Side-chain replacements in a minibinder against a Nonomuraea ATP-binding protein

The target was an ATP-binding protein from Nonomuraea, or possibly one domain of it. Its site was mostly helical, with acidic side chains beside a hydrophobic patch.

Target sequence: MREDADPRVDSTSPPPGAPVRRLSFGLPDLPQVREFAESGARDVGMSEESVNDFVIAVNEVATNAVTHGAGDAQVRTWSDNGDIVVEVHDEGNWKAGPVPGAVGGMGLWVARLLSSDLTLRIGGRGSTVVMRFPASA

Starting minibinder of 92 residues: SKEEREKRIIFTMEETALVIKTAYEQGELFIVKRILKKFKKKWAEKAKGSEKLKEEAIKLWKELYEFLKKNGMSKEDIKEYVSLENFLKAIN

The predicted pose of the binder on its target:
């Protein structure tokens, strides 16, 4: 029996029935990803400073996905218990460097500092980063 | 335990300082300014109620101040983003 039928087991999935915004993108589409992130953060009422942090974090992770991954990726956002959650997935395999400043690694460290939580999963089906930001911070 | 929590907080402060220094060396001034602004308040808040955390936060902030000053951050940006005087006011 596979447990994937219980969406409450995985806090990195949208709550049942939550609206989910999504955008598929490649490297030339990074400006559109920034606009997607900005509008989503503003729509939930984040402060201007928090919007900037959200956009920086999403941009860093999205850039990693299209420059060190498979070249194409998807970003999804939703609300969960007072947070805005963003997921970036690509079919490639990339790893955070062991220290800030390694190739592909500094951006993830910045994203960790700006988000309230960051989860990275790397496996046979690609790489997924999920980040949380409080909407009212 | 309290001691384990304090060690974890100190470790995260050290990681943040390393990210700031690395980002600055890479020319990412806007990111440096955002992290400094965000973490001045966070470090002051995390250190409340613990003299050990206050000591470590002040030490690390002073090291950041000296690093950025030595490595060419403008006097105006230092005053706005990494002032030791303003950090000491925030932590008290």
């Amino acid at each position: 029996m596979r447990e994937d039928a219980d969406p409450r087991v995985d806090s990195t999935s949208p709550p049942p029935g939550a609206p989910v915004r999504r955008l598929s993108f490649g490297l030339p589409d990074l400006p559109q990803v920034r606009e997607f992130a900005e509008s989503g953060a503003r729509d939930v009422g984040m402060s201007e400073e928090s919007v900037n942090d959200f956009v920086i974090a999403v941009n860093e992770v999205a850039t990693n996905a299209v420059t060190h991954g498979a070249g194409d990726a998807q970003v999804r956002t939703w609300s969960d218990n007072g947070d805005i959650v963003v997921e970036v997935h690509d079919e490639g395999n990339w790893k955070a460097g062991p220290v800030p400043g390694a190739v592909g690694g500094m951006g993830l460290w910045v994203a960790r500092l700006l988000s309230s939580d960051l989860t990275l999963r790397i496996g046979g089906r690609g790489s997924t980063v999920v980040m949380r930001f409080p909407a009212s911070a | 335990s309290k001691e384990e929590r304090e060690k974890r907080i100190i470790f995260t402060m050290e990681e943040t300082a390393l990210v700031i220094k690395t980002a600055y060396e890479q020319g990412e001034l806007f990111i440096v300014k955002r992290i400094l602004k965000k973490f001045k308040k966070k470090w002051a808040e995390k250190a409340k109620g613990s003299e050990k955390l206050k000591e470590e936060a002040i030490k690390l902030w002073k090291e950041l101040y000296e690093f950025l000053k030595k490595n060419g951050m403008s006097k105006e940006d230092i005053k706005e983003y990494v002032s030791l005087e303003n950090f000491l006011k925030a932590i008290n």

On the target, E49 and D53 supplied the negative charge, while I56, M106, W109, V110, L113, L114 and the loop residue P100 formed the patch. The binder faced them with its first two helices. All structures here were computed, so every effect on binding is a prediction rather than a measurement. Each variant was made from the current lead, initially the starting design, and compared with it.

The first variant, V19A/A23K, changed binder helix 1, where V19 lay against target P100, W109 and L113, and A23 touched M106. It was predicted to be strongly deleterious and gave no reliable binding pose. A lysine charge beside hydrophobic M106 may have been costly, although its effect could not be separated from that of shortening position 19.

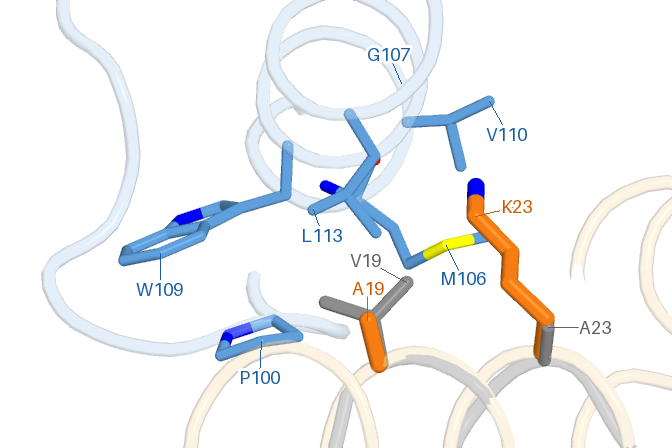
V19A/A23K laid onto the starting design's pose near target P100, M106, W109 and L113, with old side chains gray, new ones orange and target residues blue. The close-ups each come from a single predicted structure, whose polar contacts are dashed; some don't hold up in repeat predictions, and the text doesn't count them.

A23L/F30V enlarged the binder alanine beside target M106 and shrank the helix 2 phenylalanine resting on target I56. The pair was predicted to be neutral and was not kept. L23 reached V110 as well as M106, but V30 made no lasting contact, and binder L18 left target P100. Gains and losses may have cancelled.

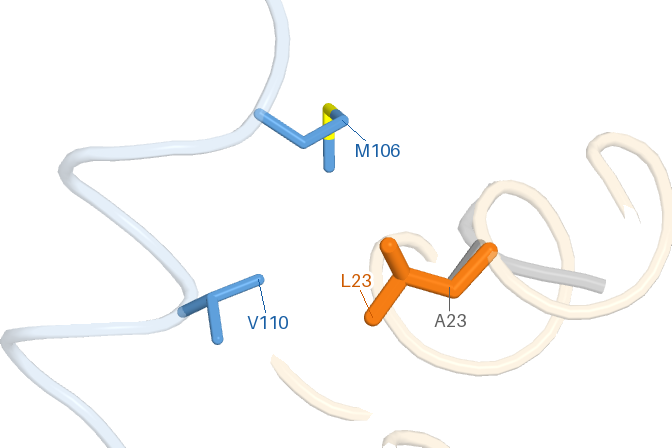
A23L with target M106 and V110.

R34H/I35T altered neighbors on helix 2. Binder R34 had formed a salt bridge with target D53 and lain against E49, hydrogen bonding to its backbone, while I35 touched L113. Predicted affinity decreased sharply, and the binder could not be placed with confidence. Histidine is shorter than arginine and mostly uncharged, and threonine is more polar than isoleucine, so both charge pairing and hydrophobic packing may have suffered.

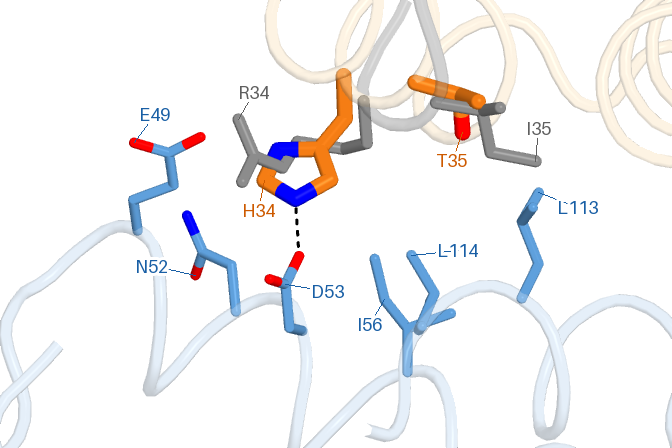
R34H/I35T with target E49, D53 and L113.

V19L/Q26M lengthened the binder valine that met target P100, W109 and L113, and replaced the glutamine beside M106. This variant came out far behind in the prediction, with no dependable pose. Leucine may have been too bulky for the space at position 19, though the methionine could also have contributed.

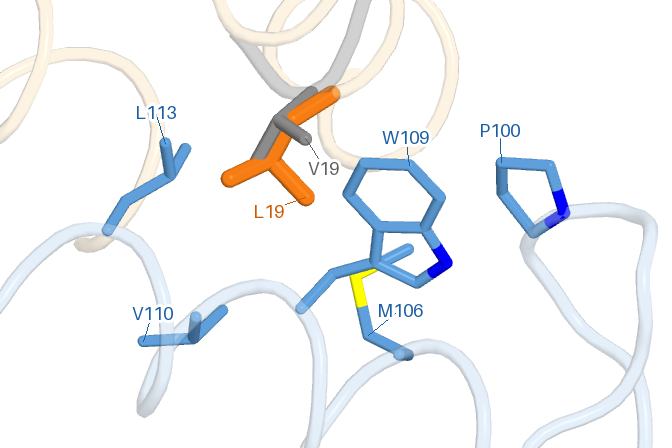
V19L with target P100, W109 and L113.

I31T put a smaller, more polar residue where the binder's isoleucine touched target I56 and V110. Predicted affinity was essentially unchanged, and the starting design remained the current lead. Threonine kept both partners, although binder L18 lost target P100. Being branched like isoleucine, threonine probably preserved enough of the original shape.

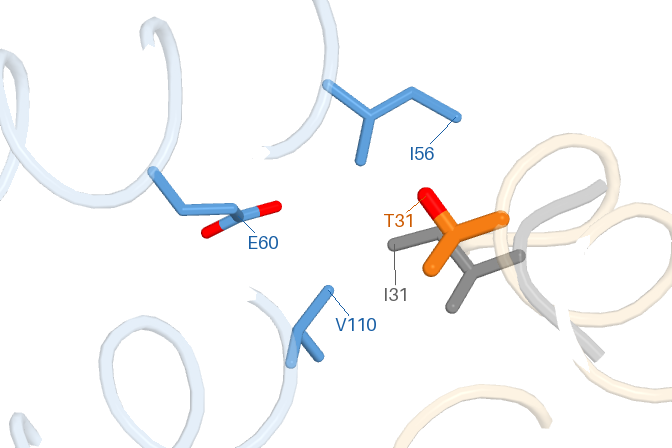
I31T with target I56, E60 and V110.

Q26W/I31F introduced aromatic rings in place of binder Q26, next to target M106, and I31, next to I56 and V110. The combination was computed to be unfavorable, and its pose was uncertain. Either ring might have crowded the interface, but neither was examined alone.

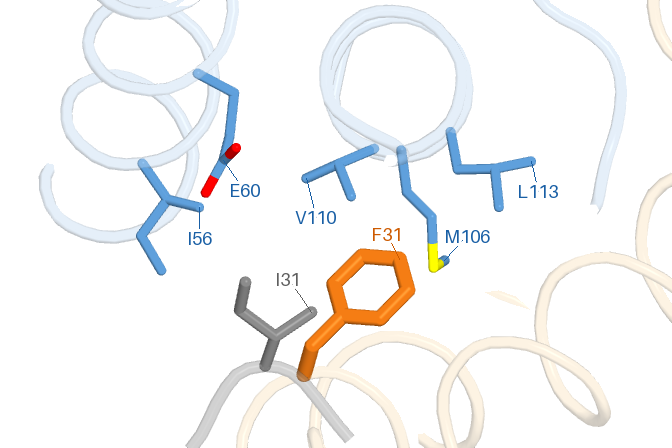
I31F with target I56, M106 and V110.

F39A removed a helix 2 ring that leaned on target L113. The replacement was predicted to be deleterious, and no well-defined complex emerged. With the rest of the starting interface in place, the phenylalanine apparently helped to hold the binder against L113.

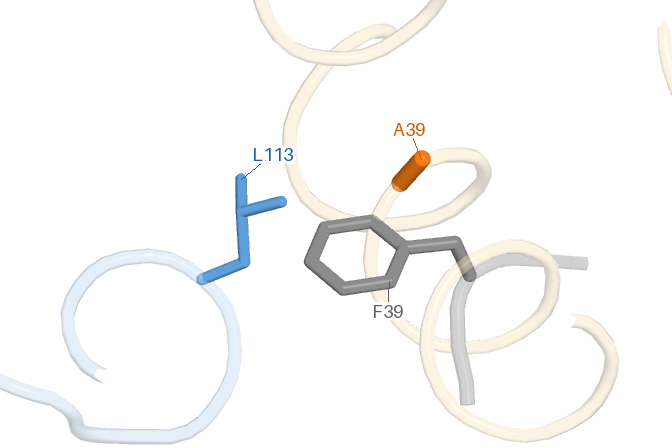
F39A with target L113.

E15M exchanged the helix 1 glutamate lying against target W109 for methionine. Predicted affinity increased, and the variant became the current lead. M15 retained W109 and also reached target V99 and P100, while binder F11 gained contact with W109 and V19 with M106. A flexible, uncharged side chain probably suited this nonpolar surface better than a carboxylate, which is costly to withdraw from water.

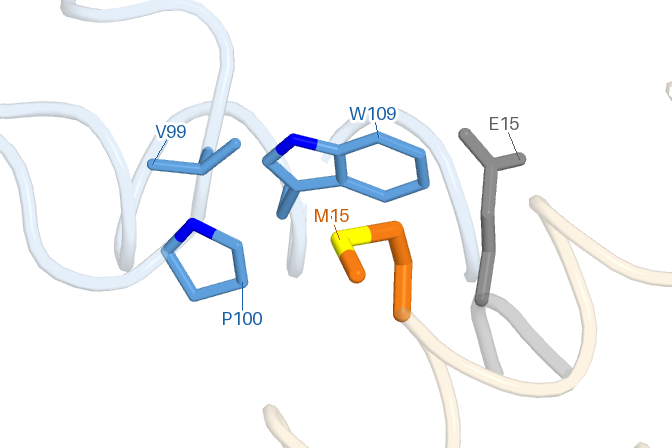
E15M with target V99, P100 and W109.

V19A/I35M was made with M15 in place. Binder V19 then touched target P100, M106, W109 and L113, and I35 touched L113. The pair was predicted to be beneficial and was carried forward. A19 kept only P100, whereas M35 spanned V110 and L113. Elsewhere, binder T12 met W109, K38 met L113 and K42 hydrogen bonded to the backbone of target R112, while F39 drew away from L113. A smaller residue on one helix and a longer one on the other may have let the binder settle differently, though neither could be credited alone. Alanine at 19, earlier part of an unfavorable pair, was evidently acceptable in this setting.

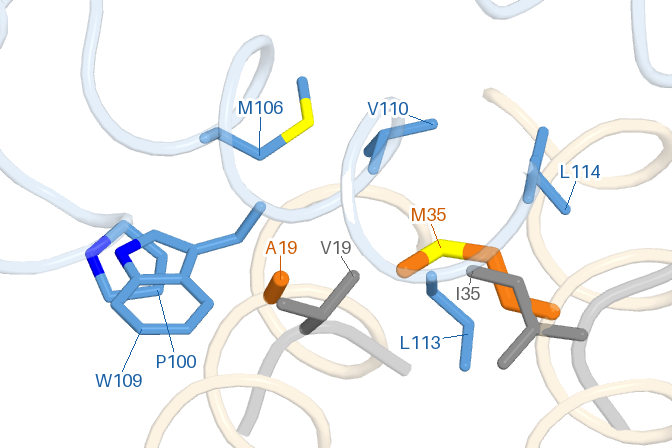
V19A/I35M with target P100, V110 and L113.

L18Y/I31E replaced the binder leucine on target P100 and the isoleucine on I56 and V110. It was computed to be highly unfavorable. The pose shifted, with Y18 lying on M106 and E31 finding no stable partner. Helix 1 picked up some new contacts, but binder M15 lost P100, T22 lost M106 and F30 lost I56. A likely cause was a negative charge facing hydrophobic residues near target E60, although the larger tyrosine may have shared the blame.

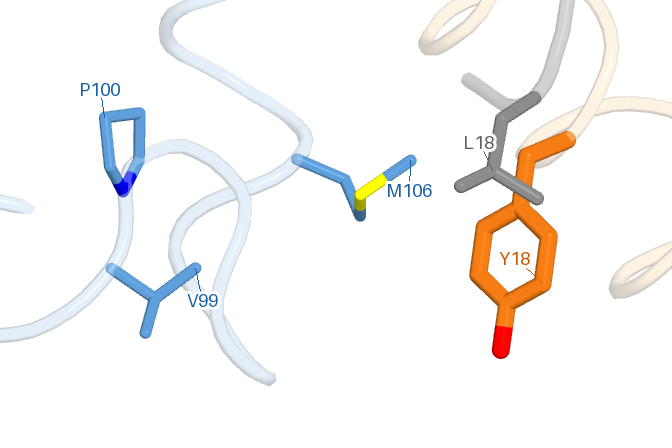
L18Y with target V99, P100 and M106.

M35L substituted a branched side chain for the binder methionine that spanned target V110 and L113. Predicted affinity decreased greatly. L35 only grazed V110 and L114, binder F11 and T12 both lost W109, and K38 lost L113. Since leucine is also hydrophobic, this single replacement suggested that methionine's reach and flexibility mattered, helping to seat both helices.

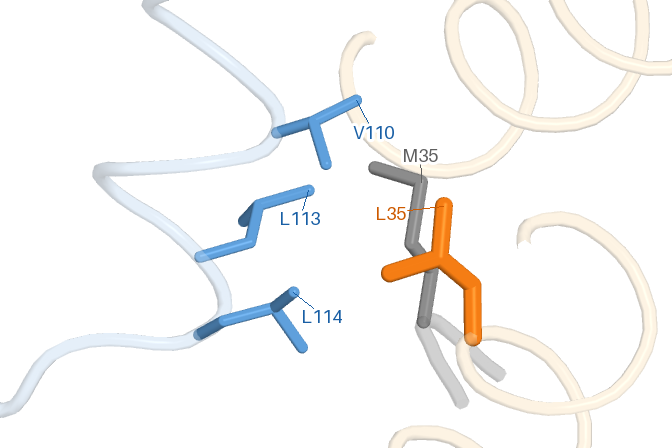
M35L with target V110, L113 and L114.

A19E/K38A changed the binder alanine beside target P100 and the lysine that paired with D53 and lay along L113 and L114. The variant fell far behind in the prediction and lacked a trustworthy pose. It put a carboxylate by the hydrophobic patch and removed a positive charge from the acidic region, either of which could plausibly have disrupted the interface.

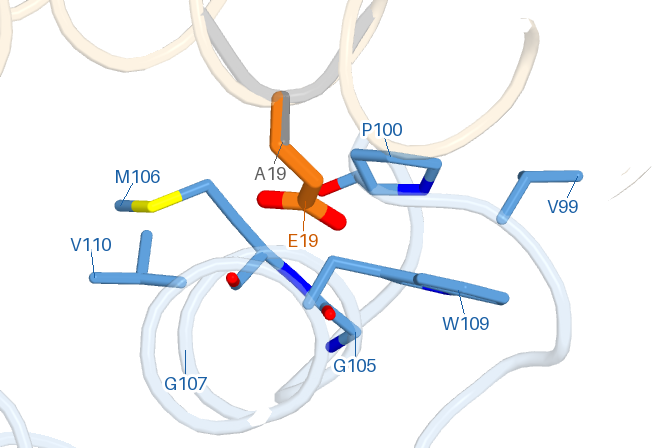
A19E laid onto the current lead's pose near target P100, M106 and W109.

I31T/F39A combined two replacements previously made singly. In the current lead, binder I31 still rested on target I56 and V110, while F39 only brushed L113. The pair came out ahead in the prediction and became the current lead. T31 touched its partners lightly, A39 sat against L113, and binder K42 also gained contact with L113. In the starting design, I31T had been predicted to be neutral and F39A deleterious. Perhaps the ring had become dispensable after the intervening replacements, and removing it let helix 2 approach more closely, but its share of the gain was not isolated.

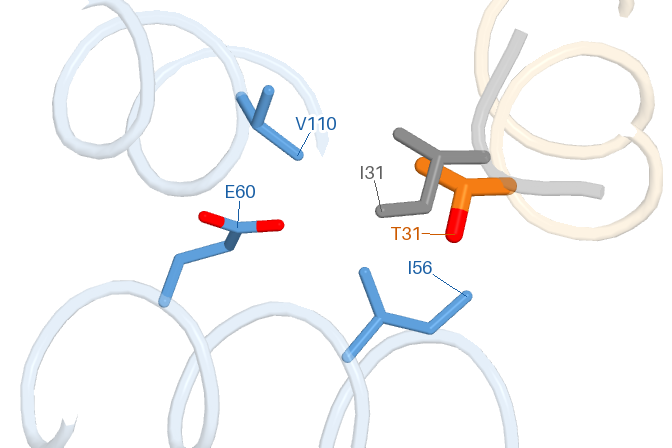
I31T with target I56, E60 and V110.

F11Y/K42T added a hydroxyl to the binder ring on target W109 and replaced the lysine that touched L113 and hydrogen bonded to the backbones of R112, L113 and S115. It was predicted to be neutral and was set aside. Y11 stayed on W109, while T42 scarcely reached L113. Binder K38 traded its D53 salt bridge for a hydrogen bond to the L114 backbone. The contacts did not readily explain why these losses cost so little.

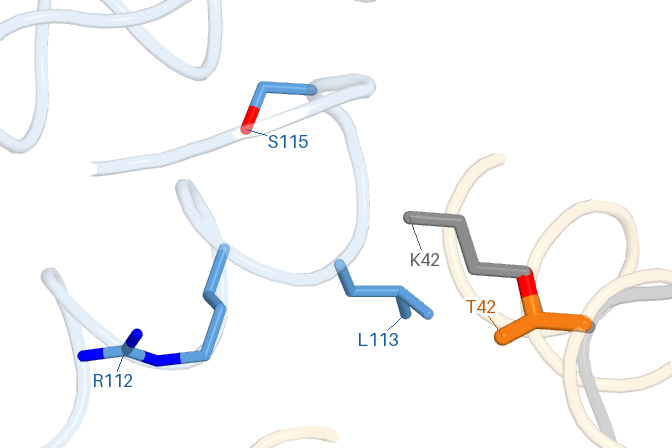
K42T with target R112, L113 and S115.

T12F/L18V altered binder T12, which touched target W109, and L18, which by then lay on M106. The variant came out about level in the prediction and was not retained. F12 contacted W109 and L113, V18 contacted P100 and M106, and binder T31 settled onto I56. Both helix 1 positions seemed tolerant, and the added contacts brought no clear advantage.

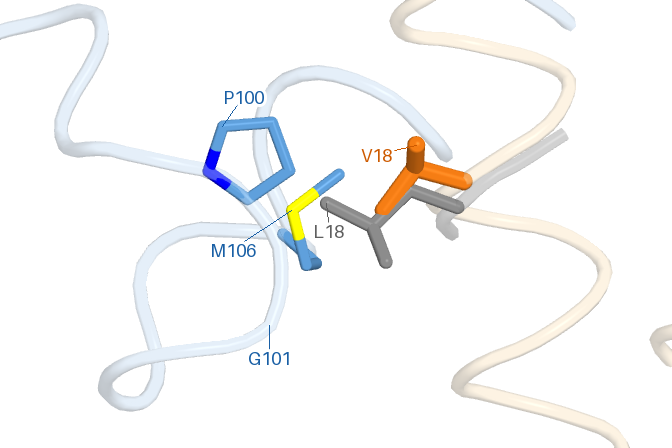
L18V with target P100 and M106.

F30L/K42R replaced the binder ring on target N52 and I56, together with the lysine that bonded to the backbones of R112, L113 and S115. Predicted affinity hardly moved, leaving the current lead in place. L30 kept I56, and R42 still lay against L113 and bonded to the backbones of L113 and S115. These conservative replacements probably preserved most of each residue's role.

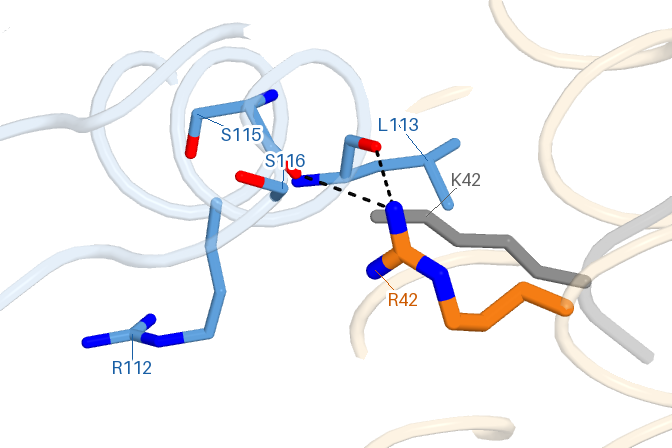
K42R with target R112, L113 and S115.

The best design overall carried E15M/V19A/I31T/I35M/F39A. It came out far ahead of the starting design in the prediction, with a confidently modelled interface.

Final sequence: SKEEREKRIIFTMEMTALAIKTAYEQGELFTVKRMLKKAKKKWAEKAKGSEKLKEEAIKLWKELYEFLKKNGMSKEDIKEYVSLENFLKAIN

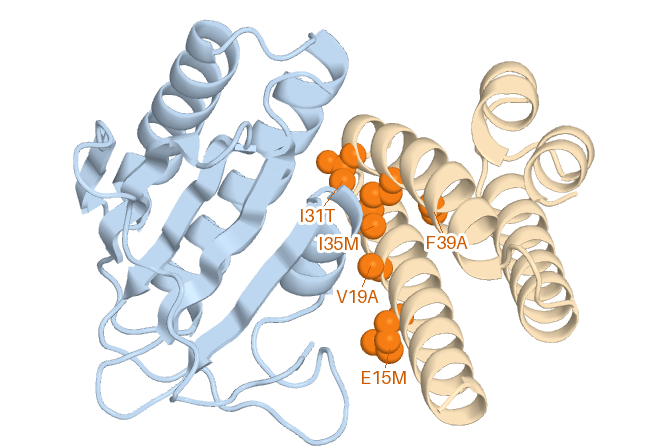
The whole final complex, with the target pale blue, the binder pale orange and side chains that differ from the start as orange spheres.

Against this target, the predictions favored flexible hydrophobic side chains over the nonpolar patch: methionine at binder position 15 for target P100 and W109, and at 35 for V110 and L113. These had the clearest support from single replacements. Alongside them, the predictions favored small residues at 19 and 39 and accepted threonine at 31, choices that arrived in pairs and appeared to depend on their surroundings. Binder F11, T12, T16, L18 and T22 completed the cover over target W109, L113 and M106.

At the acidic region, the favored design kept long, positive side chains at binder positions 34, 37 and 38, paired with target E49 and D53, although none was varied alone. Positions 11, 12, 18, 30 and 42 each tolerated some change. The predictions argued against leucine in place of methionine at 35 and, less certainly because the evidence came from paired replacements, against charge at 19, 23 or 31, extra bulk at 19 or 31, and loss of the basic residues at 34 and 38.